# Redesigning a Helical Minibinder Against a STAS Domain

The target is the STAS domain-containing protein from Kribbella.

Target sequence: MTILEHEMSGQVADPGVRLERAGARVRIVVTTQLTEEVSAAVRELLVDACDRRTRCVVIALEAGLGPVGHEVLPHVLDVAERRCWSASCHLEVTASDPEVLELLASLGF

Starting binder design: PSEEEIQEAIERLEELFEETMDLVDELQDKWHEMSDEEKEEFGDRLMKASRKRNNLITRANAMDPEDLEEIEELIEKAEEVRDEIKELLAQ

Computed backbone of the complex, before any changes:
């Protein structure tokens, strides 16, 4: 019980963000509104995403901005861009919500 | 516009995205070979050209795939990005 509990307790708490790999392409899928907690989870997953197998990282924003999204999204994208650039990975961003798309355009993404 | 015209435009845009991906790979290699002083002086220009490509990818993923006018606009912008990156690589 002790070993299983330690292994399970450390990494279970990010229900709105997941990482999906298809070969050299990694998707970080955000299914909830952007909060500071979600932003931190995305930044942690970027470390795992930008490895030697990865050619492209996609940040897929599947929800709306939420109350702090205008403050959070620019920071997430700055971190993602810098990390992908340094790791020789390409960065893509996808979204469908009109407010998210408008913010992305204003940031040059 | 016919479905054939739309499909040909999409294929052209995809070719440009593949070509510019390879060119960005070259930019990243150039950046990694730069000294710290060169990175401070020129590095932002290289990364910003890559951001222009990223912006076009985001727009392409969000567009109506039957909107030929937008596809043609993206093609023109992608050709501009391709030319810009080629110029940076020549420096």
């Amino acid at each position: 019980m002790t070993i299983l509990e330690h292994e399970m307790s450390g990494q279970v708490a990010d229900p709105g963000v997941r990482l999906e790999r298809a070969g050299a392409r990694v998707r970080i899928v955000v299914t909830t509104q952007l909060t500071e907690e979600v932003s931190a989870a995305v930044r942690e997953l970027l470390v795992d995403a930008c490895d030697r197998r990865t050619r492209c990282v996609v940040i897929a924003l599947e929800a709306g901005l939420g109350p702090v999204g205008h403050e959070v999204l620019p920071h997430v994208l700055d971190v993602a861009e810098r990390r992908c650039w340094s790791a020789s990975c390409h960065l893509e961003v996808t979204a469908s919500d009109p407010e998210v798309l408008e913010l992305l355009a204003s940031l040059g993404f | 516009p016919s479905e054939e015209e739309i499909q040909e435009a999409i294929e052209r845009l995809e070719e440009l995205f593949e070509e510019t991906m390879d060119l960005v790979d070259e930019l990243q290699d150039k950046w990694h070979e730069m000294s710290d002083e060169e990175k401070e002086e020129f590095g932002d220009r290289l990364m910003k050209a890559s951001r222009k490509r990223n912006n076009l990818i985001t727009r392409a993923n969000a567009m109506d795939p039957e909107d030929l006018e937008e596809i043609e606009e993206l093609i023109e912008k992608a050709e501009e990005v391709r030319d810009e990156i080629k110029e940076l690589l020549a420096q």

Every structure here, and every verdict on a change in binding, came from a structure prediction model's view of the interface; nothing was tested in the lab.

## 1. Lysine in place of Met21

Met21 sits on the binder's first helix, where it packed against the target's Arg55 and His90. This mutation put a long, positively charged side chain in its place.

The modelled interface deteriorated, so the starting design remained the working design. Lys21 still packed against His90 but no longer against Arg55. A likely reason is charge: lysine and arginine are both positive and tend to repel each other.

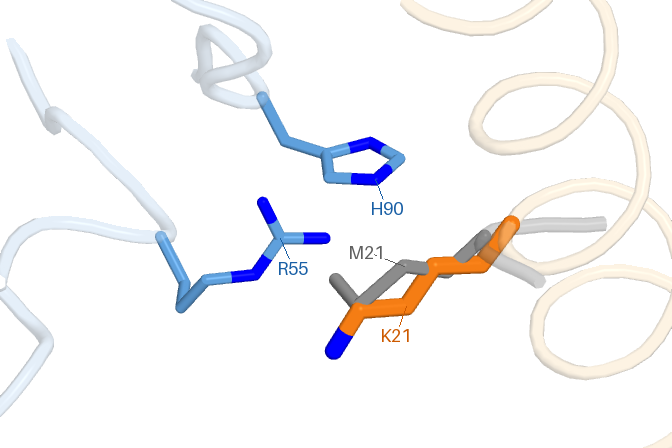
Lysine in place of Met21, with the old side chain in gray, the new one in orange and the target's Arg55 and His90 in blue. Here and below, any dashes link polar atoms that lie close in one sampled model; the text counts only contacts that most of the models share.

## 2. Methionine in place of Gln28

Further along the same helix, Gln28 packed against the target's Trp85 and Ser88 and hydrogen-bonded to the backbone of Cys89. Methionine is similar in length but cannot make that side-chain hydrogen bond.

The modelled interface improved, and this variant became the working design. Met28 packed against Trp85, Ser88, Cys89 and His90. The wider nonpolar contact probably outweighed the lost hydrogen bond.

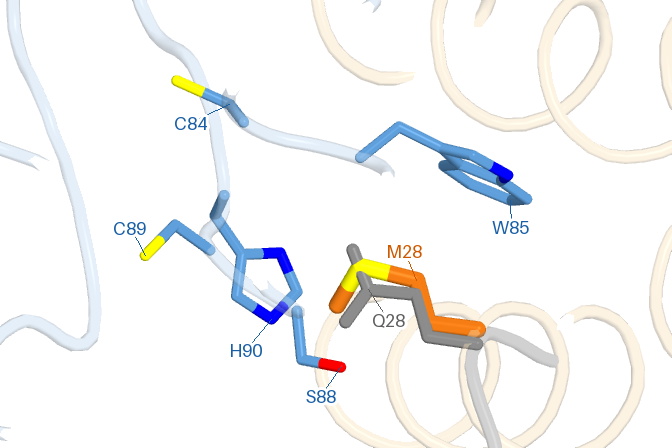
Methionine in place of Gln28, with the target's Cys84, Trp85, Ser88, Cys89 and His90.

## 3. Serine in place of Asp25, valine in place of Ile57, valine in place of Ala62

Three mutations came together. Asp25, on helix 1, held a salt bridge with the target's Arg55 and a hydrogen bond to His90. On helix 3, Ile57 packed against Glu92 and Ala62 against Leu101.

Relative to the working design, which was kept, the modelled interface deteriorated. Ser25 retained the hydrogen bond to His90 but not the salt bridge, Val57 only grazed Glu92, and Val62 still met Leu101. The lost charge pairing may have contributed, though the three effects cannot be separated here.

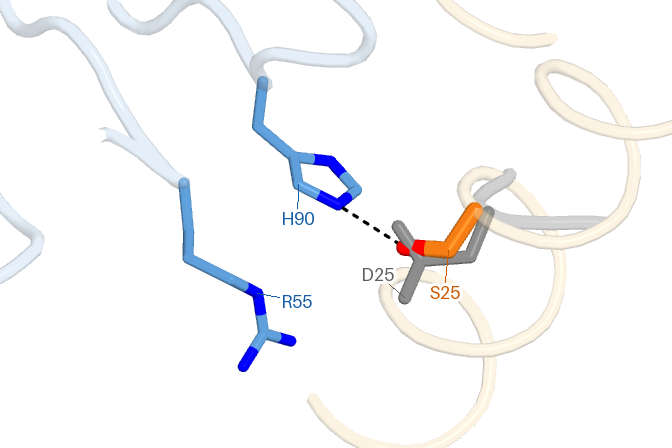
Serine in place of Asp25, with the target's Arg55 and His90.

## 4. Lysine in place of Asp25

This variant changed Asp25 alone, swapping the negative partner of the target's Arg55 for a positive side chain.

The modelled interface deteriorated, and the mutation was not carried forward. Lys25 made only slight contact with Ser88 and His90. Nearby, Met21 lost its packing on Arg55 and Met28 its packing on His90. Two positive charges facing each other would be expected to do poorly, and here no other mutation clouds the comparison.

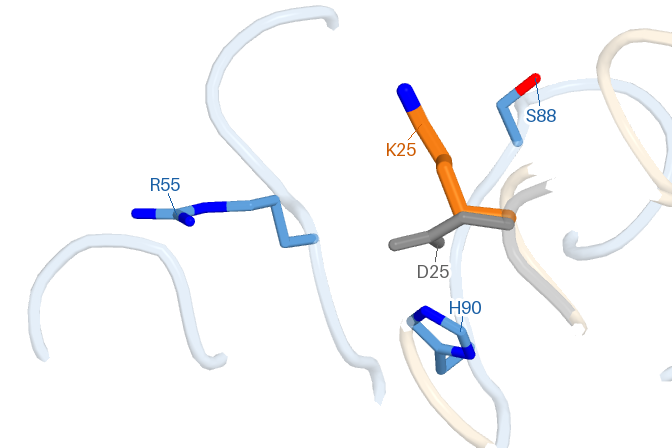
Lysine in place of Asp25, with the target's Arg55, Ser88 and His90.

## 5. Tryptophan in place of Asn55

Asn55, on helix 3, packed against Gly108 and Phe109 near the end of the target chain. Tryptophan is far larger and mostly nonpolar.

The modelled interface deteriorated, leaving the working design unchanged. Yet Trp55 kept both contacts and added one with Ala105, so a longer contact list did not mean a better prediction. The side chain may simply have been too bulky for the space.

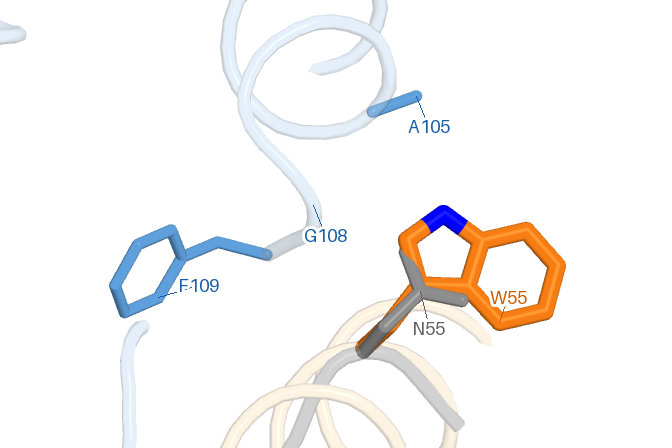
Tryptophan in place of Asn55, with the target's Ala105, Gly108 and Phe109.

## 6. Histidine in place of Asp25, tyrosine in place of Trp31, tyrosine in place of Leu46

Asp25 was again the partner of the target's Arg55 and His90. Trp31, on helix 1, and Leu46, on helix 3, both packed against the target's Trp85.

The modelled interface deteriorated sharply, and the working design stood. His25 packed against Arg55 and His90 and hydrogen-bonded to the backbone of Arg55, but the salt bridge was gone. Both tyrosines still touched Trp85, while Met28 and Ser50 lost their packing on it. Losing aspartate's full negative charge is one plausible cost; the share of each mutation is unknown.

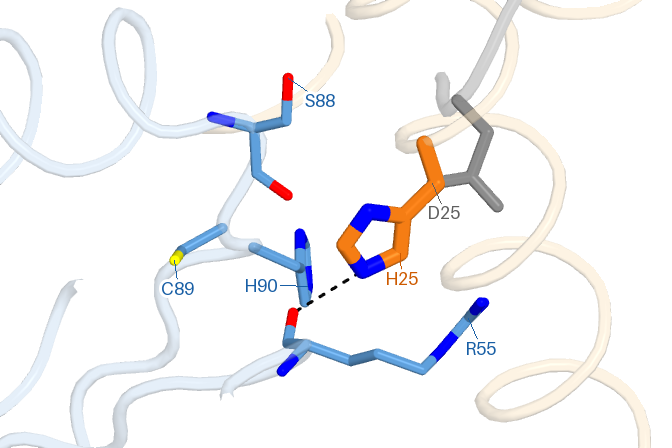
Histidine in place of Asp25, with the target's Arg55, Ser88, Cys89 and His90.

## 7. Serine in place of Asp22, serine in place of Asp25, phenylalanine in place of Met28

All three positions lie on helix 1. In the working design Asp22 made marginal contact with the target's Arg55, Asp25 paired with Arg55 and His90, and Met28 packed against Trp85, Ser88, Cys89 and His90.

The modelled interface deteriorated by a wide margin, so none of these mutations was kept. Ser22 had no steady contact, and Ser25 kept only its hydrogen bond to His90. Phe28 touched the same four residues as methionine had. Removing two negative charges near Arg55 probably hurt, although phenylalanine's part cannot be ruled out.

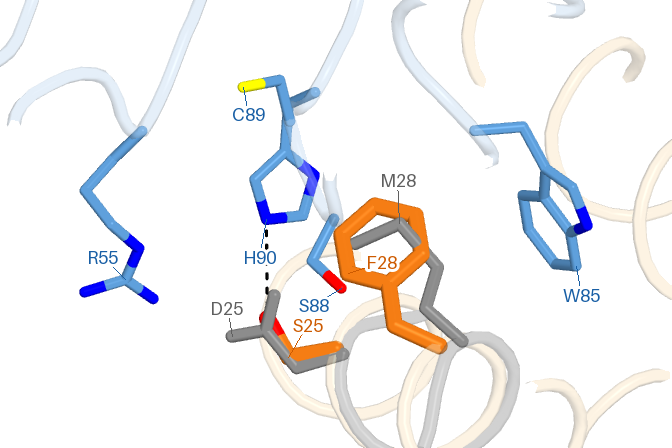
Phenylalanine in place of Met28 and serine in place of Asp25, with the target's Arg55, Trp85, Ser88, Cys89 and His90.

## 8. Phenylalanine in place of Trp31, isoleucine in place of Leu46, serine in place of Ala62

Trp31 and Leu46 packed against the target's Trp85, and Ala62 against Leu101. Each replacement was fairly conservative in size or character.

Even so, the modelled interface became far worse, and the working design was retained. All three new side chains packed against the same target residues as before, while His32 exchanged a hydrogen bond to the backbone of Ser86 for one to the backbone of Trp85. These contacts do not explain so large a drop.

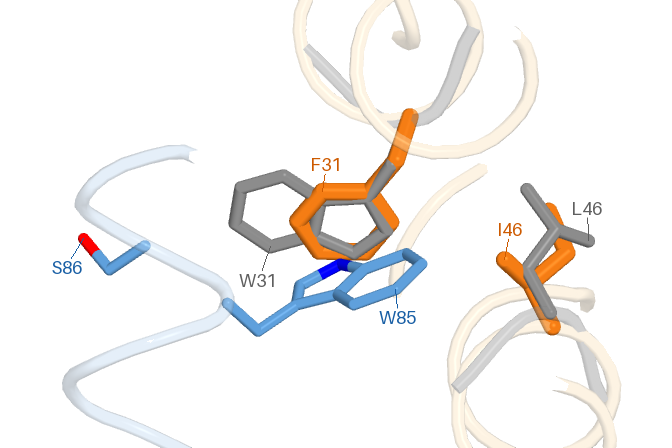
Phenylalanine in place of Trp31 and isoleucine in place of Leu46, with the target's Trp85 and Ser86.

## 9. Phenylalanine in place of Leu27, methionine in place of Leu46, glycine in place of Ala62

Leu27, on helix 1, just reached the target's Trp85, which Leu46 packed against more firmly. Ala62 packed against Leu101.

The modelled interface was essentially unchanged, and the working design was kept. Phe27 now packed against Trp85, Met46 stayed on it, and Gly62 lost its contact. Elsewhere, Arg53 gained a salt bridge with the target's Glu92, while His32 lost its contacts with Ser86. Gains and losses may have roughly cancelled.

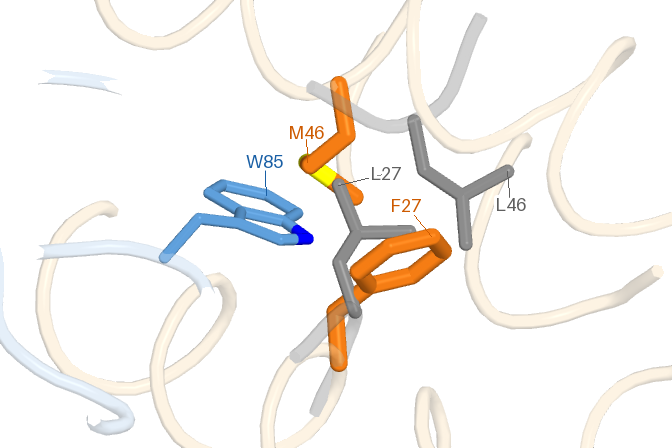
Methionine in place of Leu46 and phenylalanine in place of Leu27, with the target's Trp85.

## 10. Arginine in place of Leu46

Here Leu46, the nonpolar neighbour of the target's Trp85, was changed by itself to a long, charged side chain.

The modelled interface deteriorated greatly, and leucine stayed in the working design. Arg46 still packed against Trp85, so contact was not what was lost. More likely, a charged group was a poor substitute for a nonpolar one at this spot.

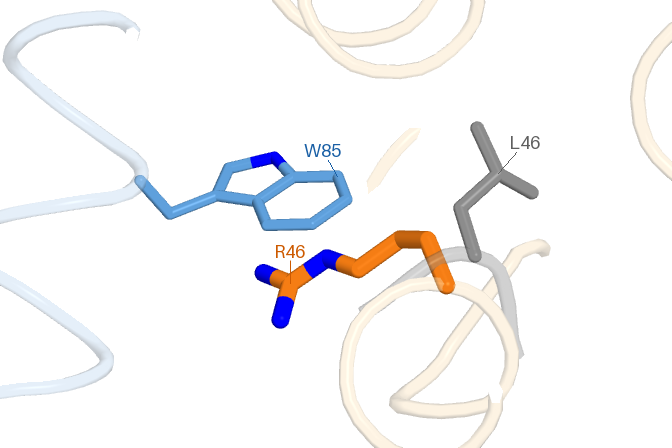
Arginine in place of Leu46, with the target's Trp85.

## 11. Glutamate in place of Arg53

Arg53, on helix 3, only brushed the target's His90 in the working design. The mutation reversed its charge.

The modelled interface deteriorated, and arginine was kept. Glu53 had no steady contact, and packing by Met21 on Arg55, Ile57 on Glu92 and Ala62 on Leu101 also disappeared. Repulsion from the target's own Glu92, a residue Arg53 had paired with in the previous variant, is a reasonable suspect.

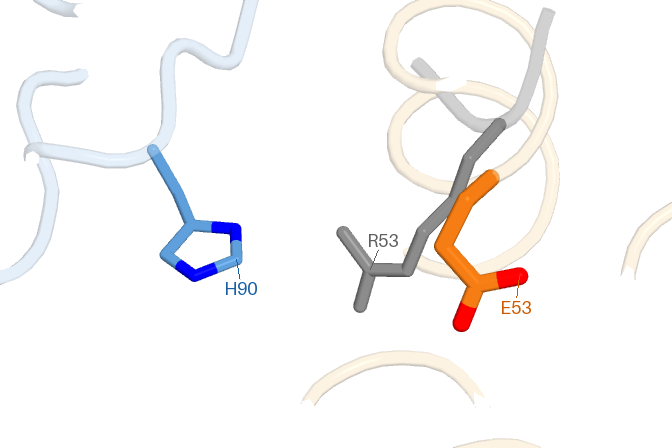
Glutamate in place of Arg53, with the target's His90.

## 12. Glutamine in place of His32, glutamine in place of Leu46, lysine in place of Arg53

His32, on helix 1, packed against the target's Ser86 and hydrogen-bonded to its backbone. Leu46 packed against Trp85, and Arg53 lightly touched His90.

The modelled interface deteriorated severely, and the working design did not change. Gln32 hydrogen-bonded to the backbones of Trp85 and Ser86 and to Ser88, and Lys53 hydrogen-bonded to His90. Gln46 remained against Trp85. Extra hydrogen bonds did not rescue the variant; a polar side chain at position 46 may be part of the reason, as it was with arginine.

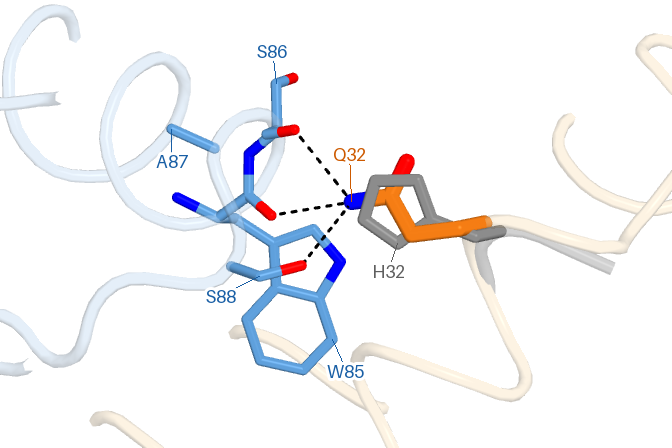
Glutamine in place of His32, with the target's Trp85, Ser86, Ala87 and Ser88.

## 13. Phenylalanine in place of Met21, lysine in place of Met47, alanine in place of Asn55

Met21 packed against the target's Arg55 and His90. Met47, on helix 3, packed against Glu81, Arg82 and Trp85, and Asn55 against Gly108 and Phe109.

The modelled interface improved, and all three mutations entered the working design. Phe21 kept both contacts, and its backbone hydrogen-bonded to His90. Lys47 formed a salt bridge with the target's Asp78 while still packing on Trp85, and Ala55 kept Phe109. The new charge pairing plausibly helped, but the credit belongs to the trio until the mutations are separated.

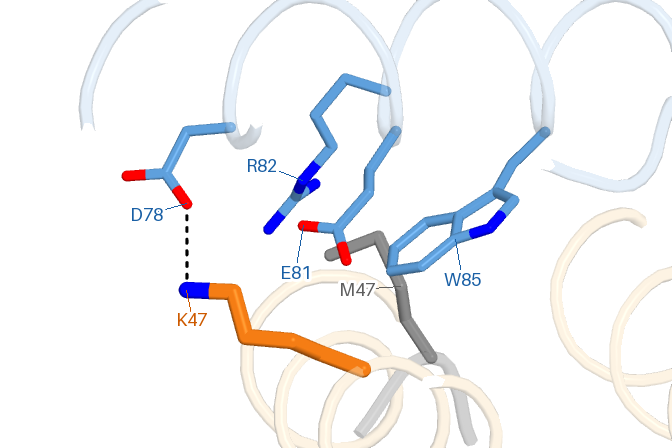
Lysine in place of Met47, with the target's Asp78, Glu81, Arg82 and Trp85.

## 14. Valine in place of Ile57

Ile57, on helix 3, made only marginal contact with the target's Glu92 in the new working design. Valine is shorter by one carbon.

The modelled interface deteriorated, so isoleucine remained. Val57 made no steady contact with the target. The smaller side chain probably reached less far, though so faint a contact leaves the reason uncertain.

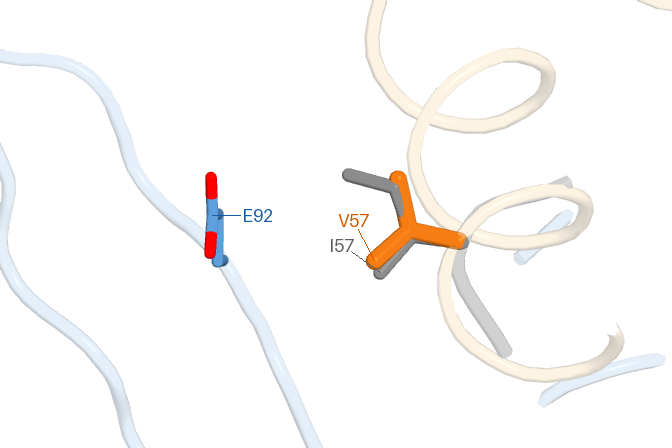
Valine in place of Ile57, with the target's Glu92.

## 15. Leucine in place of Lys47, serine in place of Arg51, phenylalanine in place of Ala55

All three sit on helix 3. Lys47 paired with the target's Asp78 and packed on Trp85. Arg51 held salt bridges with Asp78 and Glu81, hydrogen-bonded to the backbone of Leu107, and packed against Gly108 and Phe109. Ala55 packed against Phe109.

The modelled interface deteriorated heavily, and the working design was retained. The binder shifted on the target: Leu47 packed against Pro74 and Leu107, Ser51 against Leu107 alone, and Phe55 had no steady contact. Losing two positive side chains that faced target acids likely mattered, but the shares cannot be divided.

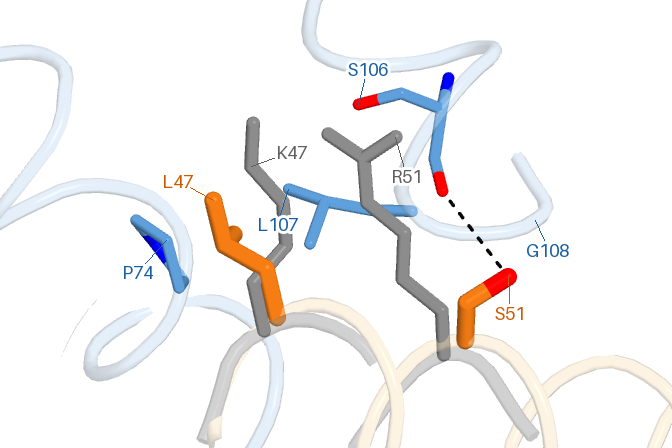
Serine in place of Arg51 and leucine in place of Lys47, with the old binder laid onto the new pose and the target's Pro74, Ser106, Leu107 and Gly108.

## 16. Methionine in place of Phe21, aspartate in place of Lys47, tyrosine in place of Arg53

Phe21 packed against the target's Arg55 and His90 and hydrogen-bonded to His90 through its backbone. Lys47 paired with Asp78, and Arg53 now held a salt bridge with Glu92.

The modelled interface deteriorated drastically, and none of the three was adopted. The model could not settle on a reliable binding arrangement, so new contacts cannot be read. Aspartate at position 47 would bring negative charge towards Asp78, a probable source of trouble, but not necessarily the only one.

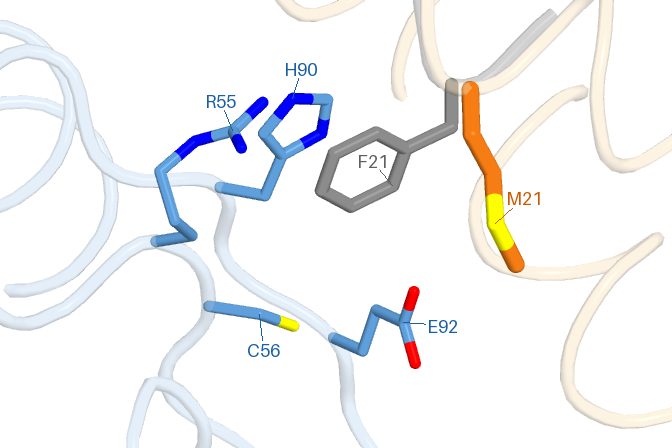
Methionine in place of Phe21, with the variant laid onto the earlier design's pose and the target's Arg55, Cys56, His90 and Glu92.

## 17. Alanine in place of Phe21, glutamine in place of Asp25, phenylalanine in place of Arg53

Phe21 met the target's Arg55 and His90, Asp25 paired with the same two residues, and Arg53 paired with Glu92.

The modelled interface was much worse, and the working design held. The binder's position shifted. Ala21 lost steady contact, Gln25 hydrogen-bonded to the backbone of Ser88, and Phe53 packed against His90. Both salt bridges were gone, which offers a likely partial explanation, alongside the loss of a large aromatic side chain.

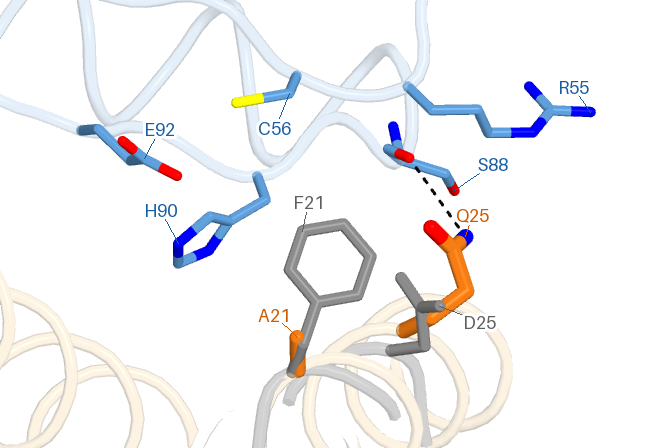
Glutamine in place of Asp25 and alanine in place of Phe21, with the target's Arg55, Cys56, Ser88, His90 and Glu92.

## 18. Leucine in place of Phe17, proline in place of Leu46, alanine in place of Asn54

Phe17, on helix 1, had no steady contact with the target. Leu46 packed against the target's Trp85, while Asn54, on helix 3, hydrogen-bonded to the backbone of Val93 and packed against Phe109.

The modelled interface improved, and the three mutations were carried forward. Leu17 still made no steady contact, Pro46 stayed on Trp85, and Ala54 stayed on Phe109 without the hydrogen bond. Ser50 regained packing on Trp85 and Ile57 on Glu92, while Lys47 lost its salt bridge with Asp78. These mixed changes do not show which mutation helped.

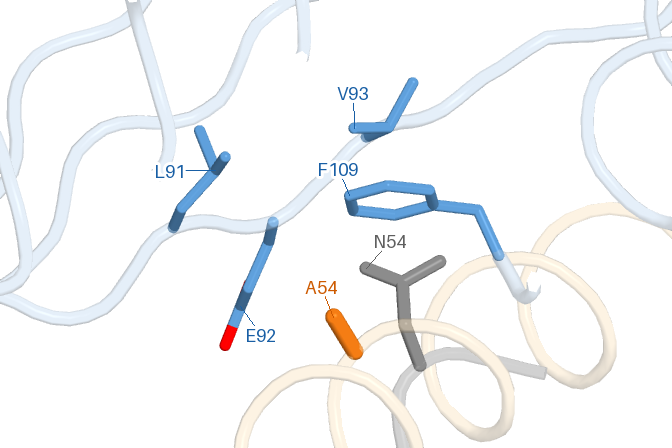
Alanine in place of Asn54, with the target's Leu91, Glu92, Val93 and Phe109.

## The final design

The last variant was the best overall, with a modelled interface far better than that of the starting design. It carries Phe21, Met28, Lys47 and Ala55 from the earlier improvements, together with Leu17, Pro46 and Ala54.

Final binder design: PSEEEIQEAIERLEELLEETFDLVDELMDKWHEMSDEEKEEFGDRPKKASRKRAALITRANAMDPEDLEEIEELIEKAEEVRDEIKELLAQ

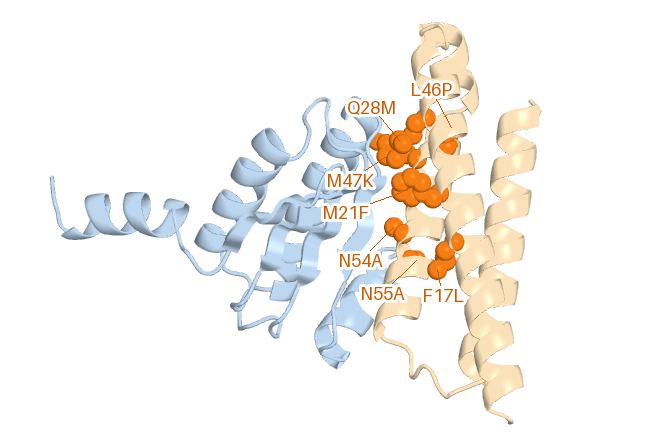
The whole final complex, with the target in pale blue, the binder in pale orange, and side chains that differ from the start shown as orange spheres.

## What this target wants from a binder

The predictions favor two binder helices that share the work. On helix 1, position 25 should be acidic, to pair with the target's Arg55: lysine alone was worse, and serine, histidine and glutamine appeared only in variants that lost ground. Position 21 favors a nonpolar side chain over lysine, and phenylalanine arrived in an improved trio. Position 28 favors methionine over glutamine beside Trp85; phenylalanine there was tried only in a failed combination. Trp31 and His32 are best kept, though their replacements were never tested alone.

On helix 3, position 46 should avoid charge against Trp85. Leucine served well, methionine was tolerated and proline came with an improvement, but nonpolar character was no guarantee, since isoleucine sat in a failed combination. Positions 51 and 53 favor arginine, facing the target's Glu81 and Glu92; glutamate at 53 was worse by itself. Lysine at 47 is a sensible choice near acidic residues, but its separate value is unproven. Position 55 favors a small side chain over tryptophan near Phe109, and position 57 favors isoleucine over valine.

The broader caution is that added contacts did not reliably bring a better prediction. Matching charge, size and polarity to the neighbouring target residues was the more useful guide, and even that left some results unexplained.